The target, probable transcriptional regulatory protein SSU98_0387 from Streptococcus suis: MGRKWANIVAKKTAKDGANSKVYAKFGVEIYVAAKKGDPDPETNSALKFVIDRAKQAQVPKHIIDKAIDKAKGNTDETFVEGRYEGFGPNGSMIIVDTLTSNVNRTAANVRSAFGKNGGNMGASGSVSFMFDKKGVVVFAGDDADAIFELLLEADVEVDDVEAEDGTITIIQLQLDLHKAIVALKESGIQEFNVTELEMIPQSEVSLEGDDLATFEKLYDALEDDEDVQKIYTNVDGF

The starting design, a 64-residue minibinder: QNALALRRARKERRRARYAIIRIARRLKRNNASGMSDAEIEELRERLLEAVDEGFDEIEREIRQ

This is the structural model for those sequences.
């Protein structure tokens, strides 16, 4: 858990040039949030939350504005959320969340990624019962106890607070995510690496050797798909 | 295997520590305990030390 999130922070600081896919995925997410409600982030908290995450990921303002403007216009492009569930090697499990305007293409591509990379798609619900949906907040810091006490005072239902390698990771009740962010901002924490709802595995597995290599190919193939928004797994380190 | 076992042990340590912090906070807010805030804080620190010592040993054994 903490190792996974520290890996995400390290990737963001080391990666400098492969941002167009990240920006495109945020653009679709902003468009969908703006289309579902008021395209004004001051009155649409879901939209504001996505925009804040995009800013934290260094998405340029013009991409954010373009996505909002597209949602305000006469655009009829309809995006559909999807979820695919499957297995990799040696007890590994994968949930794939998609956001697509072409469900048949996405279904075919995800199925192909599993089949070509040593995995097997399962039925809906075959994997997700081993995960819990939680709020996740990640930021720079060292004092997990102080953060835990701060969140307690704010009446946040905290599952865990971990400090590792200068990074604090908070797992809390899904419904308390916004409340946690507000409390942290009031305490002086202004920059966040992660502020998301995530599927957290109930238990993790380790992969080594050929099984790890196979899982990495599967994970990378899924991550490279433009319709894939999020990948969740029980494999340690991902 | 040792990396996963260590993360699991560290998670259990955090769980134990946070239970102690919750109990101490509840005792301070509910003055029916008969303990002063200073006495509650001293108890909290001793319990946290005991948890940390126990888990230091567990983690050492996992590393061999």
């Amino acid at each position: 858990m903490g190792r996974k999130w520290a890996n995400i922070v390290a990737k963001k600081t080391a990666k400098d040039g492969a941002n167009s896919k990240v920006y495109a995925k945020f653009g679709v997410e902003i468009y969908v949030a703006a289309k579902k409600g008021d395209p004004d982030p001051e009155t649409n908290s879901a939209l504001k939350f996505v925009i804040d995450r995009a800013k934290q990921a260094q998405v340029p303002k013009h991409i954010i504005d373009k996505a909002i403007d597209k949602a305000k216009g006469n655009t009829d492009e309809t995006f559909v959320e999807g979820r695919y569930e499957g297995f990799g090697p040696n007890g590994s499990m994968i949930i794939v969340d998609t956001l697509t305007s072409n469900v048949n293409r996405t279904a075919a591509n995800v199925r192909s990624a599993f089949g070509k990379n040593g995995g097997n798609m399962g039925a809906s619900g075959s994997v997700s019962f081993m995960f819990d949906k939680k709020g996740v907040v990640v930021f720079a810091g060292d004092d997990a106890d102080a953060i835990f006490e701060l969140l307690l005072e704010a009446d946040v239902e905290v599952d865990d607070v971990e400090a590792e390698d200068g990074t604090i990771t908070i797992i809390q009740l899904q419904l308390d995510l916004h409340k946690a962010i507000v409390a942290l901002k009031e305490s002086g924490i202004q920059e966040f690496n992660v502020t998301e709802l995530e599927m957290i595995p109930q238990s993790e597995v380790s992969l080594e050797g050929d099984d790890l290599a196979t899982f990495e190919k599967l994970y990378d193939a899924l991550e490279d798909d433009e319709d894939v928004q999020k990948i969740y797994t029980n494999v340690d380190g991902f | 295997q040792n990396a996963l076992a260590l993360r699991r042990a560290r998670k259990e340590r955090r769980r134990a520590r946070y239970a102690i912090i919750r109990i101490a906070r509840r005792l301070k807010r509910n003055n029916a305990s008969g303990m002063s805030d200073a006495e509650i804080e001293e108890l909290r620190e001793r319990l946290l030390e005991a948890v940390d010592e126990g888990f230091d040993e567990i983690e050492r054994e996992i590393r061999q």

The site is largely acidic. A target helix presents Phe148 and Leu152 among Asp145, Glu149 and Glu153, beside a strand carrying Asp160, Val161 and Glu162. The binder lays its arginine-rich first helix across these, reaching target loops around Val205 and Asp236. All structures and binding effects here are predicted by computation; none is measured.

Our first candidate puts phenylalanine in place of the binder's Leu4 and methionine in place of Ile21, both in the first helix. Leu4 touches target Val205, while Ile21 rests against Phe148 and Glu149. Would these mutations be a gain or a loss for binding?

Result: A predicted gain, and this becomes the running best. Phe4 spreads across target Glu204, Val205, Ser206 and Asp236, and Met21 adds Asp145, although binder Arg8 loses a hydrogen bond to the target backbone. Broader packing probably helps, but we cannot credit either mutation alone.

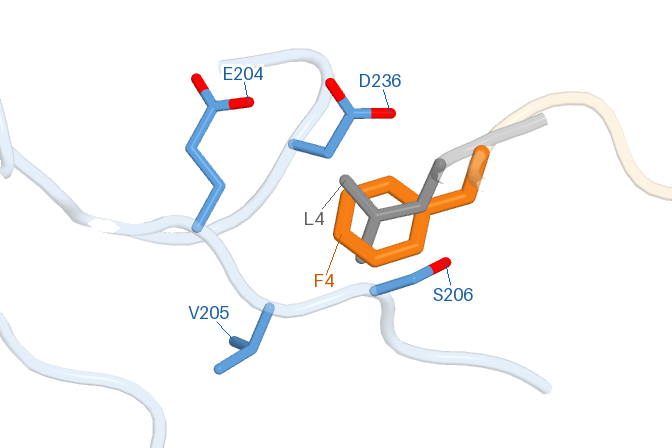
Phenylalanine (orange) in place of Leu4 (gray), with target Glu204, Val205, Ser206 and Asp236 (blue). The close-ups each come from a single predicted structure, whose polar contacts are dashed; the text follows the consensus of the predictions, so the two can differ.

Now take tyrosine in place of Phe4, valine in place of Arg7 and asparagine in place of Arg25. Phe4 covers the target loops, Arg7 pairs with Asp236, and Arg25 lies against Leu152 while forming salt bridges to Glu153 and Asp155. Is this an improvement or a regression over the running best?

Result: A large regression in predicted binding. Tyr4 only grazes target Ser206, Val7 makes no lasting contact, and Asn25 keeps just Leu152. Losing packing and salt bridges together is the likely cause.

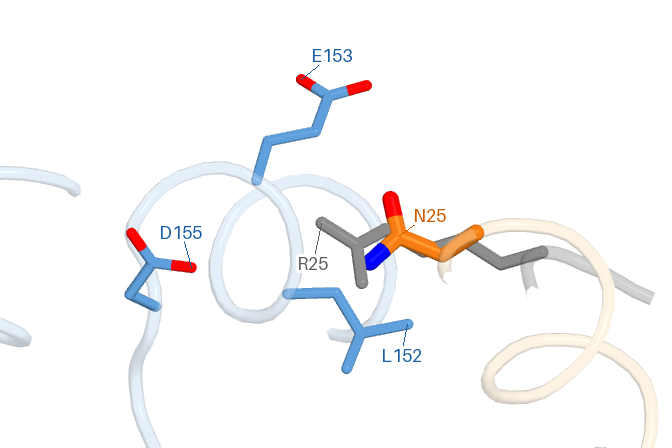
Asparagine in place of Arg25, with target Leu152, Glu153 and Asp155.

The binder's Met21 lies across target Asp145, Phe148 and Glu149. Is the interaction likely to be reinforced by lysine in place of Met21?

Result: No, it is predicted to be severely undermined. Lys21 touches Phe148 and pairs with Glu149, but binder Arg17 and Arg44 lose their salt bridges to Asp145 and Glu149. The new charge may compete for acids that already have partners.

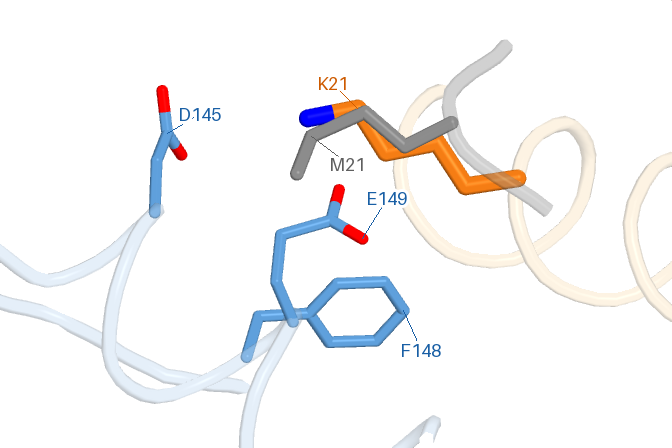
Lysine in place of Met21, with target Asp145, Phe148 and Glu149.

Consider lysine in place of Phe4, on the target loops, with tryptophan in place of Arg25, at target Leu152, Glu153 and Asp155. Will the target be bound less tightly?

Result: No, about equally tightly in the prediction, so the running best stands. Lys4 hydrogen-bonds to Ser206, while Trp25 rests on Leu152 and hydrogen-bonds to Glu153. New salt bridges from binder Arg7 and Arg29 to target Glu204 and Glu153 may offset what is lost.

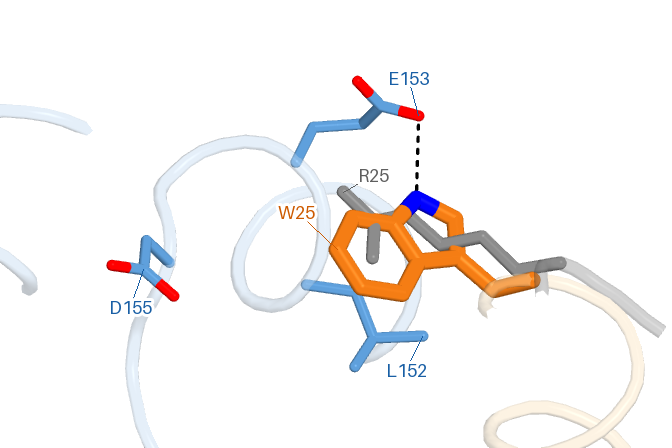
Tryptophan in place of Arg25, with target Leu152, Glu153 and Asp155.

Midway along the binder's first helix, Tyr18 contacts target Phe148 and Val161 and hydrogen-bonds to the latter's backbone. Is binding worse or better with leucine in place of Tyr18?

Result: Worse, as computed. Leu18 touches Phe148 and Asp160 but gives up Val161, and binder Arg22 and Arg25 lose contacts too. A short, branched side chain may fit this spot poorly.

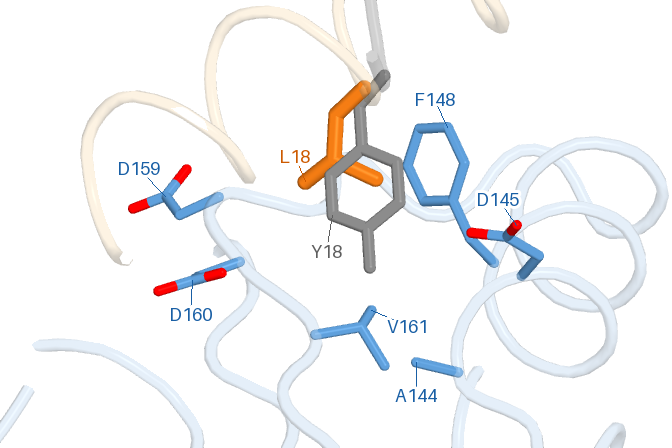
Leucine in place of Tyr18, with target Phe148, Asp160 and Val161.

Return to that tyrosine, still against target Phe148 and Val161. Is the design a worse binder with methionine in place of Tyr18?

Result: No, it is predicted to bind slightly better, and Met18 is carried forward. It touches Phe148 and Asp160, just as leucine does, so the hydrogen bond appears dispensable. Perhaps the flexible, unbranched chain settles in without disturbing its neighbours.

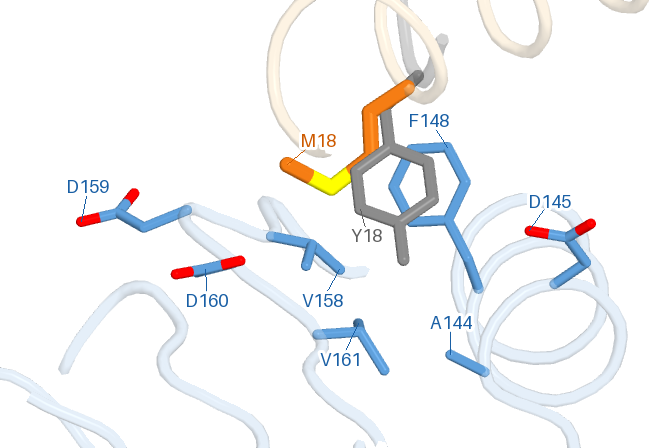
Methionine in place of Tyr18, with target Phe148, Asp160 and Val161.

This candidate has histidine in place of Arg25, glutamate in place of Ala38 and alanine in place of Val51. Arg25 engages target Leu152, Glu153 and Asp155; the other two, in the second helix, have no regular target partner. Would this be a gain or a loss?

Result: A loss in modelled binding. His25 touches Leu152 and hydrogen-bonds to Glu153, but the salt bridges go, and binder Arg22 leaves Leu152. A small polar ring may cover this patch poorly, though the second-helix mutations could also matter.

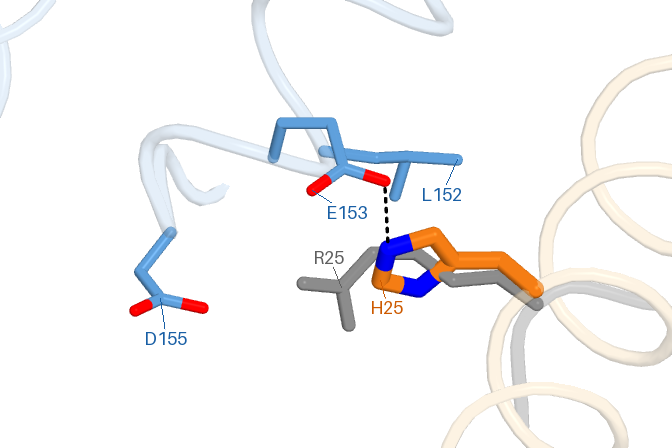
Histidine in place of Arg25, with target Leu152, Glu153 and Asp155.

The binder's Met18 sits against target Phe148 and Asp160. In terms of binding, is lysine in place of Met18 an improvement or a regression?

Result: A large predicted regression. The binder can no longer be placed reliably on the target, so we have no contacts to read. One possibility is that burying a charge beside Phe148 costs more than Asp160 can repay.

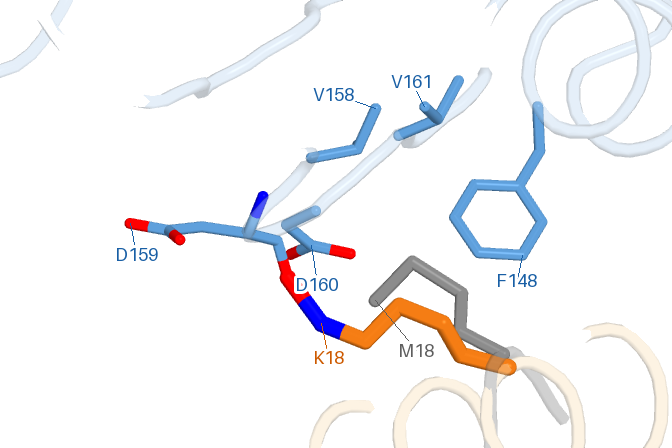
Lysine in place of Met18, with target Phe148, Asp160 and Val161.

Try glutamine in place of Arg8, histidine in place of Arg13 and phenylalanine in place of Arg25. Of these first-helix arginines, only Arg25 consistently meets the target, at Leu152, Glu153 and Asp155. Is the interaction likely to be reinforced?

Result: Yes, slightly, by prediction, and all three join the running best. Gln8 hydrogen-bonds to target Glu204, His13 stays free, and Phe25 lies on Leu152 and Glu153. Aromatic packing may make up for the lost salt bridges, but no mutation is isolated here.

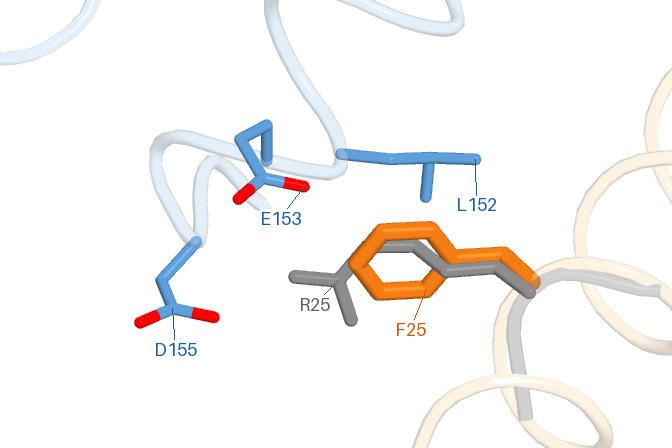
Phenylalanine in place of Arg25, with target Leu152, Glu153 and Asp155.

Asn31, in the binder's loop, has no stable contact with the target. Will the target be bound less tightly with glycine in place of Asn31?

Result: No, computed binding is about equally tight, and the mutation is not kept. Gly31 also lacks a partner, which probably explains the indifference.

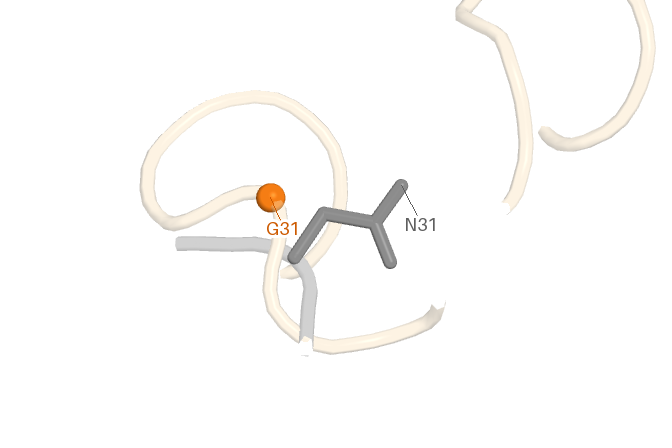
Glycine in place of Asn31, with no target residue near enough to draw.

The binder's Arg22 leans on target Phe148 and hydrogen-bonds to the backbone of Val158. Is binding worse or better with tyrosine in place of Arg22?

Result: Neither; predicted binding is essentially unchanged, and Arg22 stays. Tyr22 rests on target Leu152 instead, apparently an even trade.

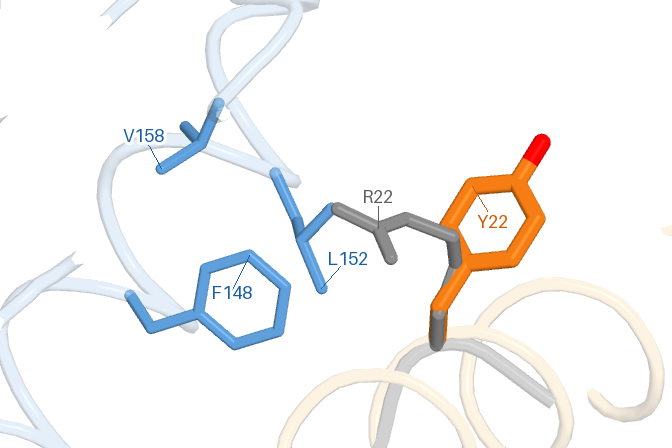
Tyrosine in place of Arg22, with target Phe148, Leu152 and Val158.

Ile58, in the binder's second helix, makes no persistent target contact. Does threonine in place of Ile58 give a worse binder than the running best?

Result: Yes, it is expected to bind slightly worse. Thr58 stays off the target too, and binder Gln1 even gains a hydrogen bond to target Glu208, so the contacts do not explain this. Threonine may weaken the binder's own fold.

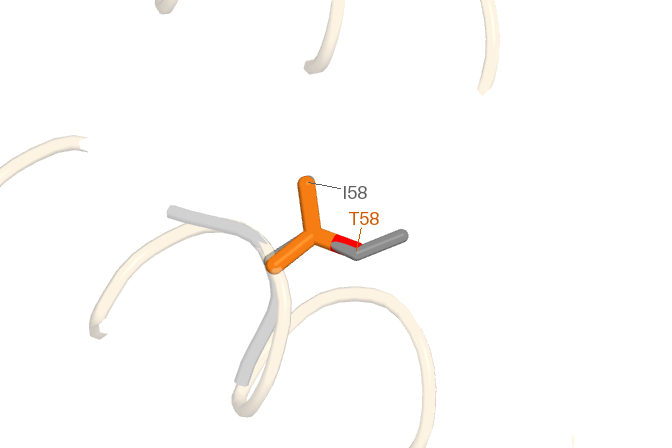
Threonine in place of Ile58, with no target residue near enough to draw.

The binder's Arg7 pairs with target Asp236 but sits near the like charge of target Arg3. Would tryptophan in place of Arg7 be a gain or a loss?

Result: Neither one, as modelled, so Arg7 remains. Trp7 contacts target Met1 and Glu204, while binder Lys11 pairs with Glu204 and Gln8 loses its bond there. New contacts and relieved repulsion plausibly balance the losses.

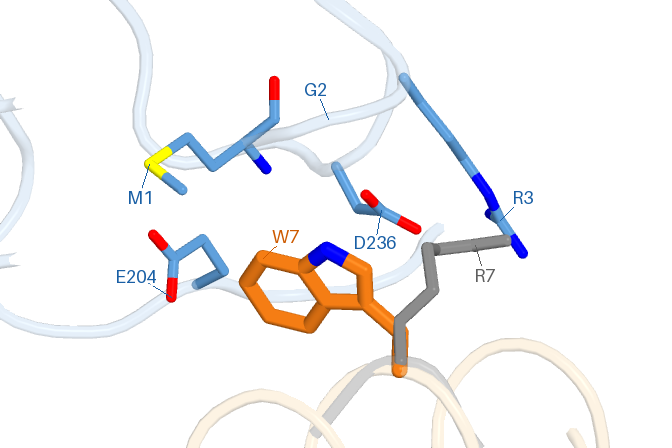
Tryptophan in place of Arg7, with target Met1, Arg3, Glu204 and Asp236.

Now take glycine in place of Asn31, glutamate in place of Arg44 and glycine in place of Leu47. Only Arg44 engages the target, reaching from the second helix to pair with Glu149. Is this candidate an improvement or a regression?

Result: Neither; predicted binding is on par, and the running best holds. Glu44 faces the like charge of Glu149, and neither glycine finds a partner. The salt bridge may matter little, or new contacts from binder Gln1 and Arg7 to target Glu208 and Met1 may compensate.

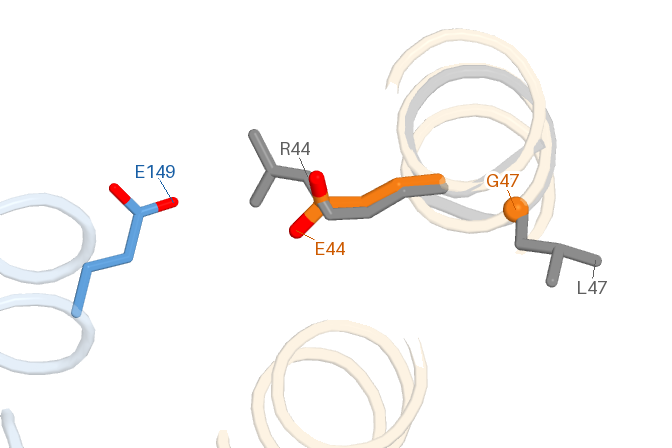
Glutamate in place of Arg44 and glycine in place of Leu47, with target Glu149.

The overall best carries Phe4, Gln8, His13, Met18, Met21 and Phe25, and is predicted to bind far better than the start, with a confidently modelled interface: QNAFALRQARKEHRRARMAIMRIAFRLKRNNASGMSDAEIEELRERLLEAVDEGFDEIEREIRQ

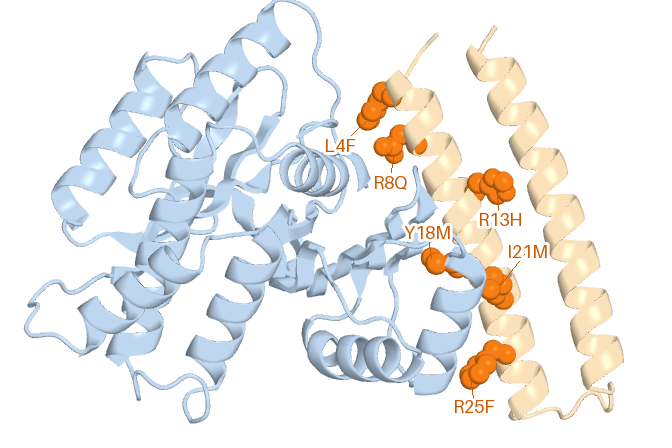
The final complex, with the target pale blue, the binder pale orange and side chains that differ from the start as orange spheres.

So what does this target want? The predictions favor flexible, uncharged side chains against target Phe148, with methionine at binder positions 18 and 21. Around them, binder Arg14 pairs with Asp160 and Glu162, and Arg17 with Asp145, though neither arginine is tested. Phenylalanine appears to suit position 4, on the target loops, and a long or large aromatic side chain suits position 25, on Leu152, but both readings rest on combined mutations. Binder positions 7, 22 and 44 tolerate some change.

The predictions disfavor lysine at 18 or 21, leucine at 18 and, mildly, threonine at 58; small polar residues at 25 are also suspect. Even on this acidic surface, they favor nonpolar packing at the centre, with positive charge around it.